# Side-chain swaps in a nanobody against an Oscillospiraceae HEAT repeat protein

The nanobody covers a mostly helical surface of a HEAT repeat domain-containing protein from Oscillospiraceae, where acidic residues and arginines mingle with tyrosine and leucine. All structures and outcomes here are computed predictions, and real binding may differ.

Target sequence: MTEEIIERLEEYLGSEEFEYEAENCMEELDESGEGINAVLPLLRFLERHPMADISMTSAVVRYMEQFYGRGYENILMDSVRRRPTVHTVRMLGRLRNAAIDEGQDGEEFEDVLIDVLSSEAEDEIKDTVRELI

Starting nanobody: QVQLVESGGGLVQPGRSLRLSCAASGYTISKGVMAWYRQAPGKQRELVASIISPTSIYYADSVKGRFTISRDNGKNTVYLQMNSLKPEDTAVYYCNVRLEGYWGQGTQVTVSS

Predicted structure:
Amino acid sequence: MTEEIIERLEEYLGSEEFEYEAENCMEELDESGEGINAVLPLLRFLERHPMADISMTSAVVRYMEQFYGRGYENILMDSVRRRPTVHTVRMLGRLRNAAIDEGQDGEEFEDVLIDVLSSEAEDEIKDTVRELI
Amino acid sequence: QVQLVESGGGLVQPGRSLRLSCAASGYTISKGVMAWYRQAPGKQRELVASIISPTSIYYADSVKGRFTISRDNGKNTVYLQMNSLKPEDTAVYYCNVRLEGYWGQGTQVTVSS
């Protein structure tokens, strides 16, 4: 189910049809009732493709971000600590900004982003973090 | 320039209905996660409902079964149908693009005898 959907994302990655197929995949995932349980597998997918050409408006990103305030934050932070990607650092930057907008402290998210700069992450990912902080 | 404008708030009796609208300009609502938040006096702002697509919708437990979020991509407008309103639904309701920092100015909903 979730694994089959991830296999389809892998199959289409890099094609012009990826974002259209991602829409279909995420709709099927929603209908399956996996809910937040699919967030970790989707993040693992991004971790395997840390600089893939995936839009920040992609259905993949939107699916995960719907769980903001409902457990998404910790799963995302763990993913960035585990393996930074150009997408997940941007997603984490959005969490920091949203927390501040909602009157919360964004420091925990900022700290994870800063740690990427001293990690073994690729220069492109570190450059992305520098744009965010 | 992104602008979100809420409308449809008002004073209603318990058990009645209201329909809120959020007209967006400068942002294509089908490319984001559109949401309704509410904030009652002295309370933190809370997520009420969000929509990615017609099949990917979230509701807070307190409104599930009573509220319906929808969108019209052609009008670039998001709606919140609020049925069976209760006094505890009294709040300023805000339209938002989740995680993008775009907020409307809010519309007051008051449910009172």

Residues are numbered sequentially along each chain, not by an antibody scheme. At the start, the nanobody's CDR2 loop meets target Asp30, Arg62, Gln66 and Arg70, while CDR3 meets target Glu65, Tyr68, Arg94 and Leu95. Each design adds swaps to the best design so far and is compared with it.

1. G32R/E100R changes binder Gly32, which grazes target Arg62, and binder Glu100, which forms a salt bridge with target Arg94. The design scores below the start and is dropped. It has no reliable placement on the target, plausibly because each swap brings a positive charge toward an arginine.

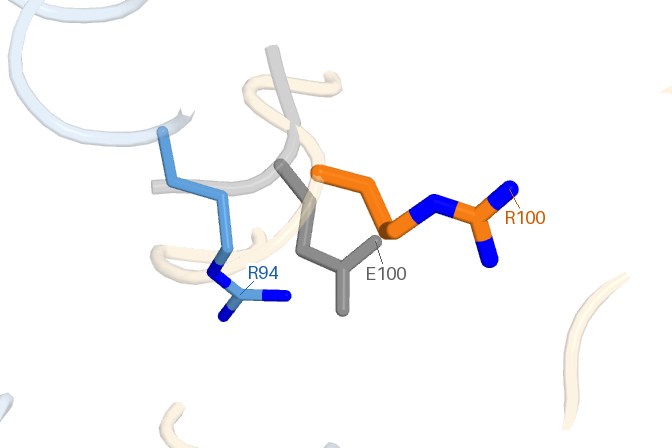
E100R is laid onto the earlier pose beside target Arg94, with the old side chain gray, the new one orange and the target blue. Only one of the repeated predictions is pictured each time, with dashes for its possible hydrogen bonds; only those that persist from model to model count as bonds in the text.

2. R98I replaces a CDR3 arginine that rests against target Tyr68 and hydrogen-bonds to its backbone. The result is a large predicted gain, and the swap is kept. Ile98 retains the packing without the hydrogen bond, and binder Thr55 gains a hydrogen bond to target Glu27. A compact, nonpolar side chain probably suits the tyrosine ring better than a flexible, charged one.

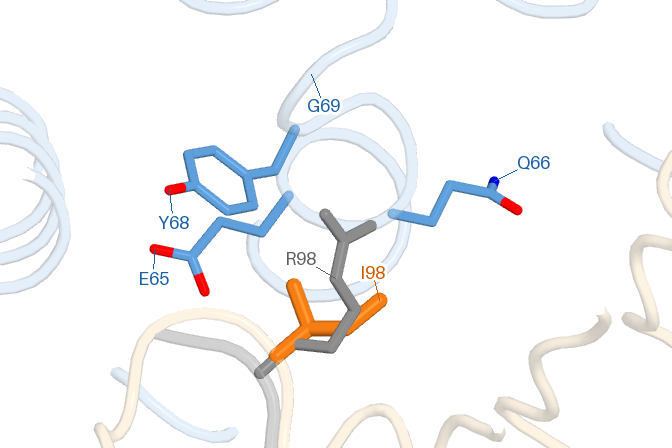
R98I is shown with target Glu65, Gln66, Tyr68 and Gly69.

3. T55I/I98R alters the threonine bonded to target Glu27 and the isoleucine on target Tyr68. This design comes out far behind in the prediction and is discarded. Its binding position is uncertain. Restoring arginine likely undoes the preceding gain, though losing the threonine hydroxyl may contribute.

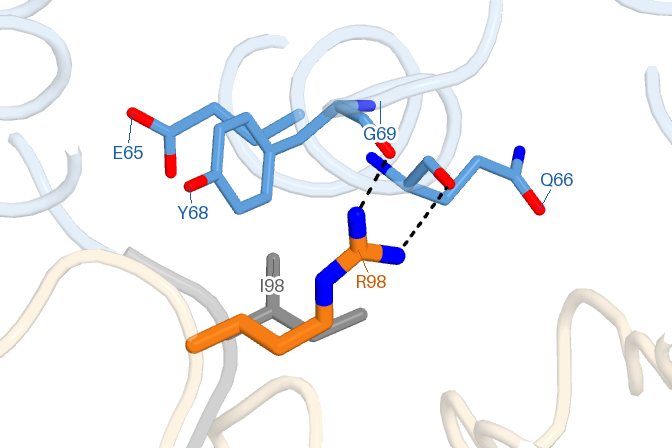
I98R appears beside target Glu65, Gln66, Tyr68 and Gly69.

4. V33L/E100Y replaces a CDR1 valine lying against target Arg62 and Gln66, and the CDR3 glutamate that now only brushes target Arg94. The pair is predicted to weaken binding and is not kept. Tyr100 packs against target Arg94 and hydrogen-bonds to it and to the backbone of target Met56. However, Leu33 loses target Arg62, and binder Ile52 loses target Gln66, so disturbed packing may outweigh the new bonds.

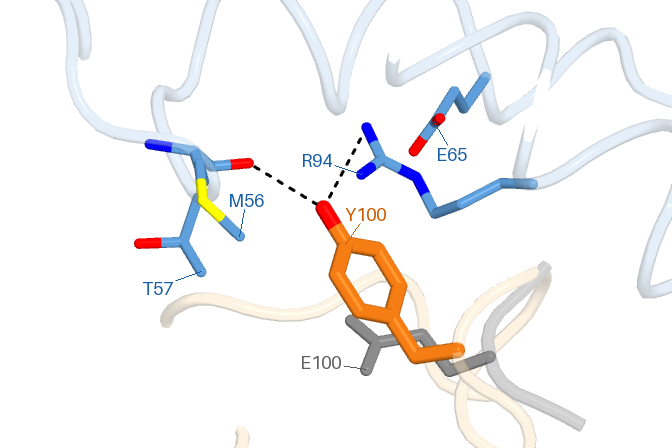
E100Y is shown with target Met56, Thr57, Glu65 and Arg94.

5. I52F/L99K changes a CDR2 isoleucine on target Arg62 and Gln66, and a CDR3 leucine nestled among target Glu65, Tyr68, Tyr72, Arg94 and Leu95. A large predicted loss rules the pair out. No dependable complex emerges. Burying lysine's charge in a partly hydrophobic pocket is a likely cause, but the phenylalanine may share responsibility.

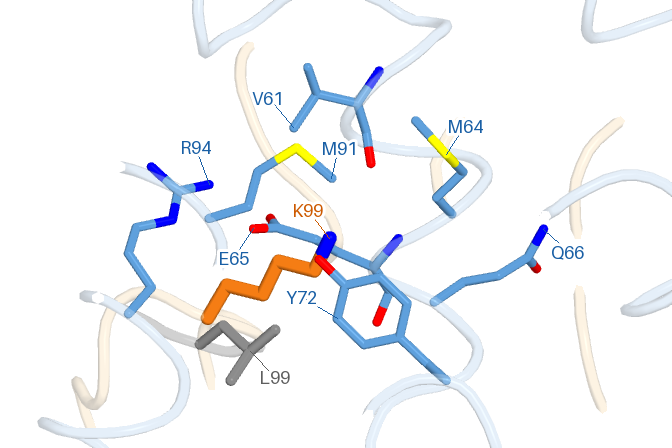
L99K is laid onto the earlier pose among target residues including Met64, Glu65, Tyr72, Met91 and Arg94.

6. S30R lengthens a CDR1 residue in faint contact with target Arg62. The prediction is essentially unchanged, so serine stays. Arg30 only skims target Glu23 and Arg62, and the bond from binder Thr55 to target Glu27 disappears. The new charge seems too peripheral to matter.

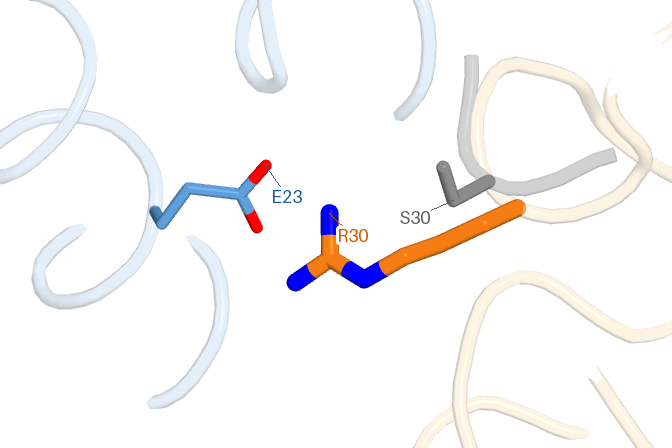
S30R appears near target Glu23.

7. I52Y/S56N swaps the isoleucine on target Arg62 and Gln66 and a CDR2 serine resting against target Asp30. The design comes out ahead in the prediction, and both swaps carry forward. Tyr52 lies against target Asp30, Tyr63 and Gln66, while Asn56 hydrogen-bonds to target Asp30 and Gln66. Hydrogen bonds also form from binder Ser53 to target Asp30 and from the backbone of binder Lys31 to target Arg62, although the bond to target Glu27 is lost. The network around Asp30 plausibly explains the gain, which cannot be assigned to either swap alone.

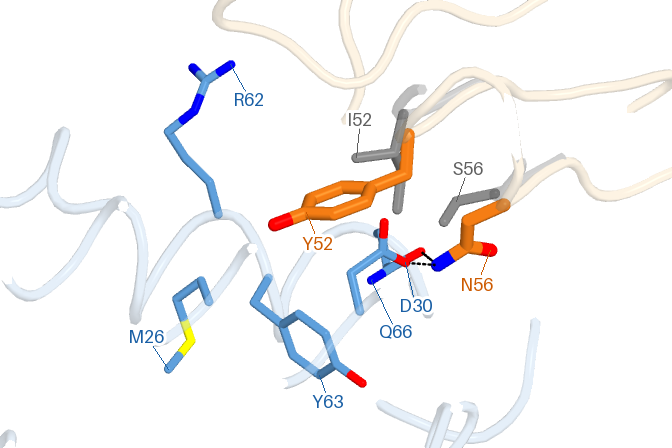
I52Y/S56N is shown with target Met26, Asp30, Arg62, Tyr63 and Gln66, with the old binder laid onto the new pose.

8. Y27N/T55V changes a CDR1 tyrosine with no lasting target contact and a threonine now at the fringe of target Asp30. It scores below the best design so far and is set aside. Neither position changes its contacts, and CDR3 gains bonds to target Arg94, so the interface does not explain the loss.

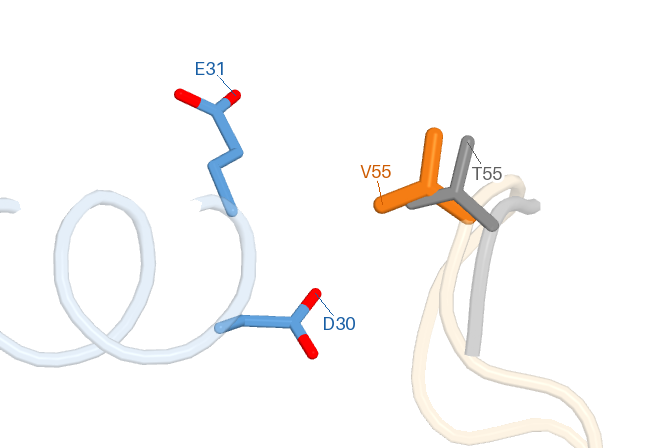
T55V appears beside target Asp30 and Glu31.

9. G32S/S53E replaces the glycine near target Arg62 and the serine hydrogen-bonded to target Asp30. The outcome is a predicted loss, and neither swap is kept. Neither new residue holds a target contact, and binder Lys31 loses its backbone bond. Glutamate may be unfavorable because it replaces a hydrogen-bond donor with a negative charge beside an aspartate.

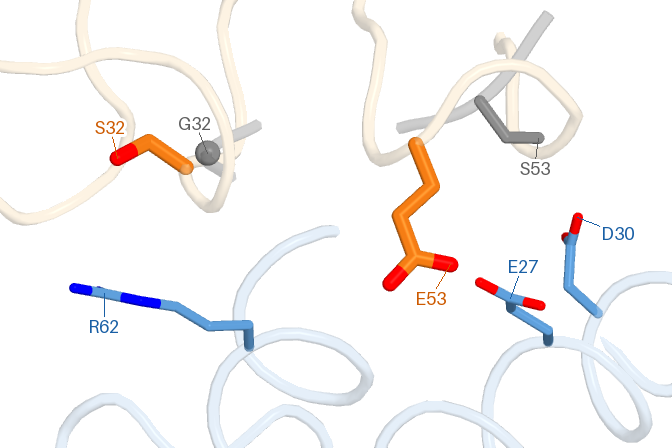
G32S/S53E is shown with target Glu27, Asp30 and Arg62.

10. G32Y/T55K enlarges residues that lightly touch target Arg62 and Asp30, respectively. The design falls behind in the prediction and is dropped. Tyr32 reaches target Thr57, while Lys55 only grazes target Asp30 and Glu31, forming no salt bridge. Contacts also appear with target Arg94 and Asp101, leaving the loss unexplained.

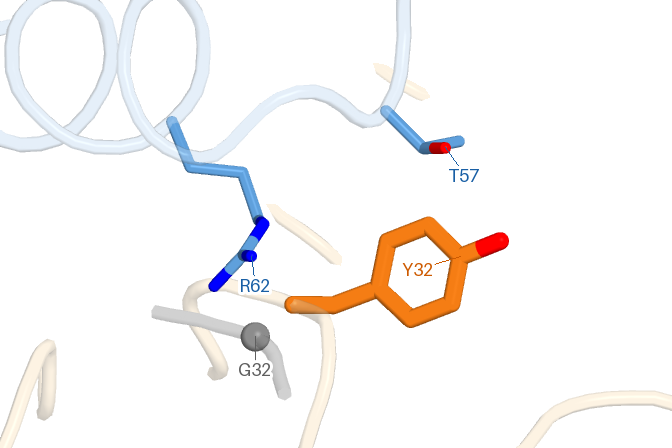
G32Y appears with target Thr57 and Arg62.

11. Y27F/L99P changes the noncontacting CDR1 tyrosine and the leucine against target Glu65, Tyr68, Arg94 and Leu95. The swaps are predicted to weaken binding greatly and are rejected. Phe27 stays clear of the target, and Pro99 keeps those same neighbors. Proline may fill the pocket less fully or strain CDR3, although the contacts do not establish a cause.

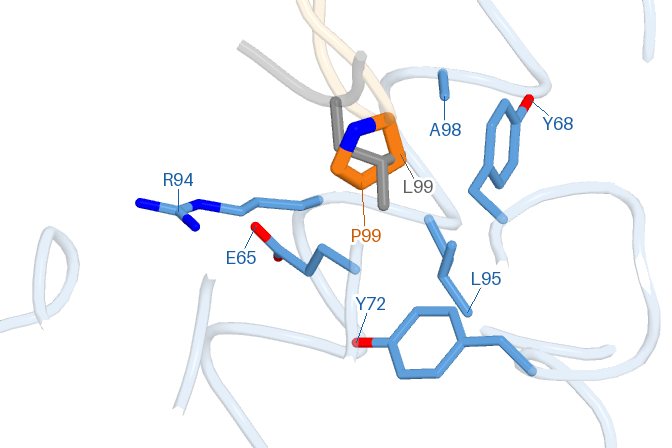
L99P is shown among target Glu65, Tyr68, Tyr72, Arg94, Leu95 and Ala98.

12. G32E puts an acid in place of the glycine skimming target Arg62. It scores about level with the best design so far, and glycine remains. Glu32 forms a salt bridge with that arginine, and CDR3 gains bonds to target Arg94. The cost of stripping water from the charges may cancel their attraction.

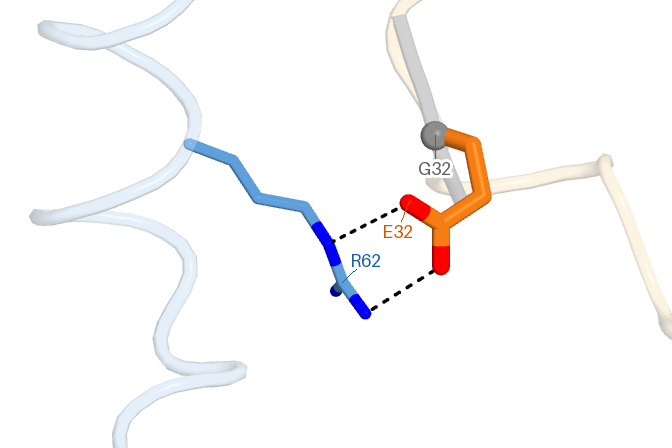
G32E appears beside target Arg62.

13. K31G/I57T replaces a CDR1 lysine whose backbone hydrogen-bonds to target Arg62 and a CDR2 isoleucine with no persistent target contact. The pair is predicted to strengthen binding and is adopted. Gly31 only brushes the arginine, and Thr57 makes no stable contact, so the gain has no evident source at the interface. Removing a positive charge near target Arg62 is one possibility, and altered loop shape is another.

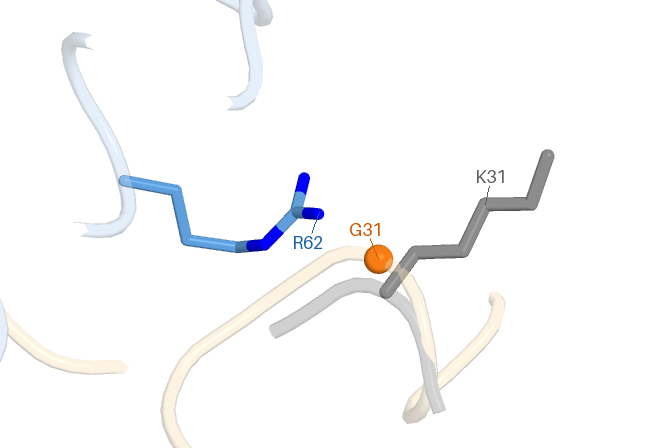
K31G is shown with target Arg62.

14. Y58I/I98V shrinks the CDR2 tyrosine on target Arg70 and the CDR3 isoleucine on target Tyr68. It scores far below the best design so far and is discarded. Both new residues keep their partners but probably cover them less well, and isoleucine lacks an aromatic face for the arginine.

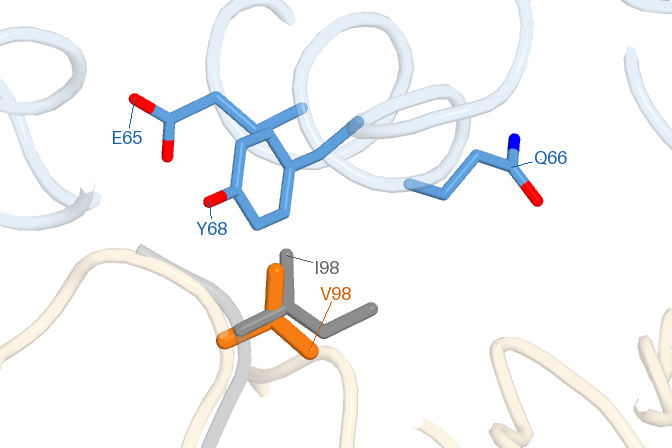
I98V appears with target Glu65, Gln66 and Tyr68.

15. Y58H/L99F changes the same tyrosine on target Arg70 and the leucine in the pocket around target Tyr72 and Leu95. The predicted loss is large, and neither swap carries forward. His58 still meets the arginine, and Phe99 additionally reaches target Ala98. The binder's framework picks up target Glu102 and Gly103, but binder Ile98 leaves target Tyr68. The bulkier phenylalanine may shift the nanobody, or histidine may substitute poorly for tyrosine.

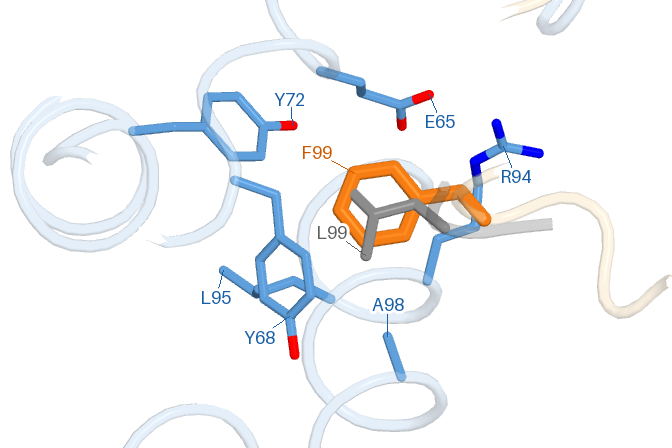
L99F is shown among target Glu65, Tyr68, Tyr72, Arg94, Leu95 and Ala98.

16. S53R replaces the serine hydrogen-bonded to target Asp30. The design comes out far behind in the prediction, so serine stays. Arg53 forms salt bridges with target Glu23 and Asp30, yet binder Tyr52 loses target Asp30 and binder Leu99 loses target Tyr72. As the design with glutamate here also fell behind, this position probably needs a small side chain more than a charge.

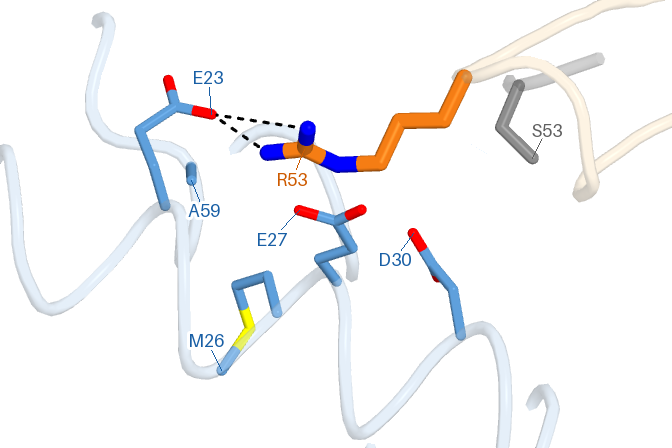
S53R appears with target Glu23, Met26, Glu27, Asp30 and Ala59.

17. G32L/I98V changes the glycine bordering target Arg62 and the isoleucine against target Tyr68. The pair gives a predicted loss and is not kept. Both positions hold similar contacts, but binder Tyr52 loses target Arg62 and binder Leu99 loses target Tyr72. Either swap could be loosening the neighboring packing.

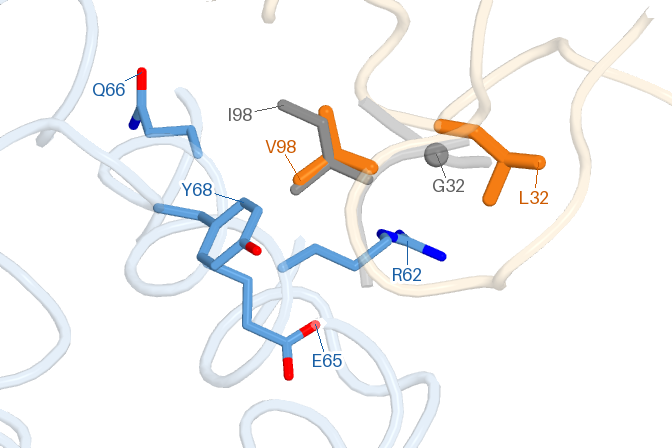
G32L/I98V is shown with target Arg62, Glu65, Gln66 and Tyr68.

Design 13 is the best overall, carrying K31G/I52Y/S56N/I57T/R98I. It scores far above the start, and its interface is predicted with confidence.

Final nanobody: QVQLVESGGGLVQPGRSLRLSCAASGYTISGGVMAWYRQAPGKQRELVASIYSPTNTYYADSVKGRFTISRDNGKNTVYLQMNSLKPEDTAVYYCNVILEGYWGQGTQVTVSS

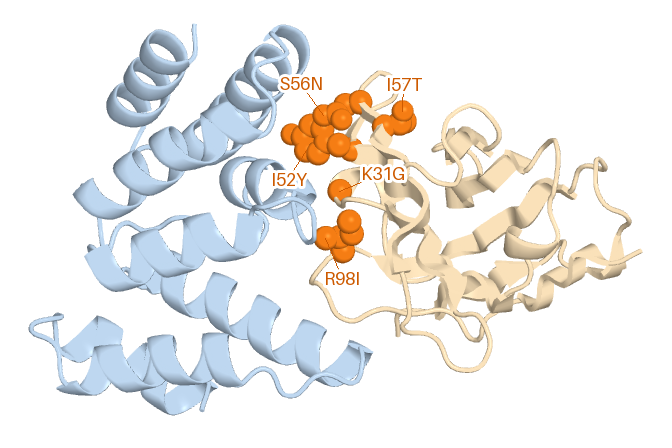
The final complex has the target in pale blue and the binder in pale orange, with side chains that differ from the start as orange spheres.

Against this target, the predictions favor nonpolar packing from CDR3. Isoleucine at binder position 98, against target Tyr68, gives the only gain traced to a single swap. Leucine at 99 fits among target Glu65, Tyr68, Tyr72, Arg94 and Leu95. In CDR2, they favor tyrosine at 52 across target Asp30, Arg62, Tyr63 and Gln66, and tyrosine at 58 against target Arg70. The small, neutral binder residues Ser53 and Asn56 supply hydrogen bonds to target Asp30, while Val33 in CDR1 rests on target Arg62 and Gln66.

The predictions disfavor arginine at binder positions 53 and 98. Designs that replace binder Leu99 or Tyr58, or trim Ile98 to valine, also fall behind, though always with a second swap present. Added charges at binder positions 30 and 32 bring no predicted benefit, and new salt bridges appear to be a poor trade for existing packing.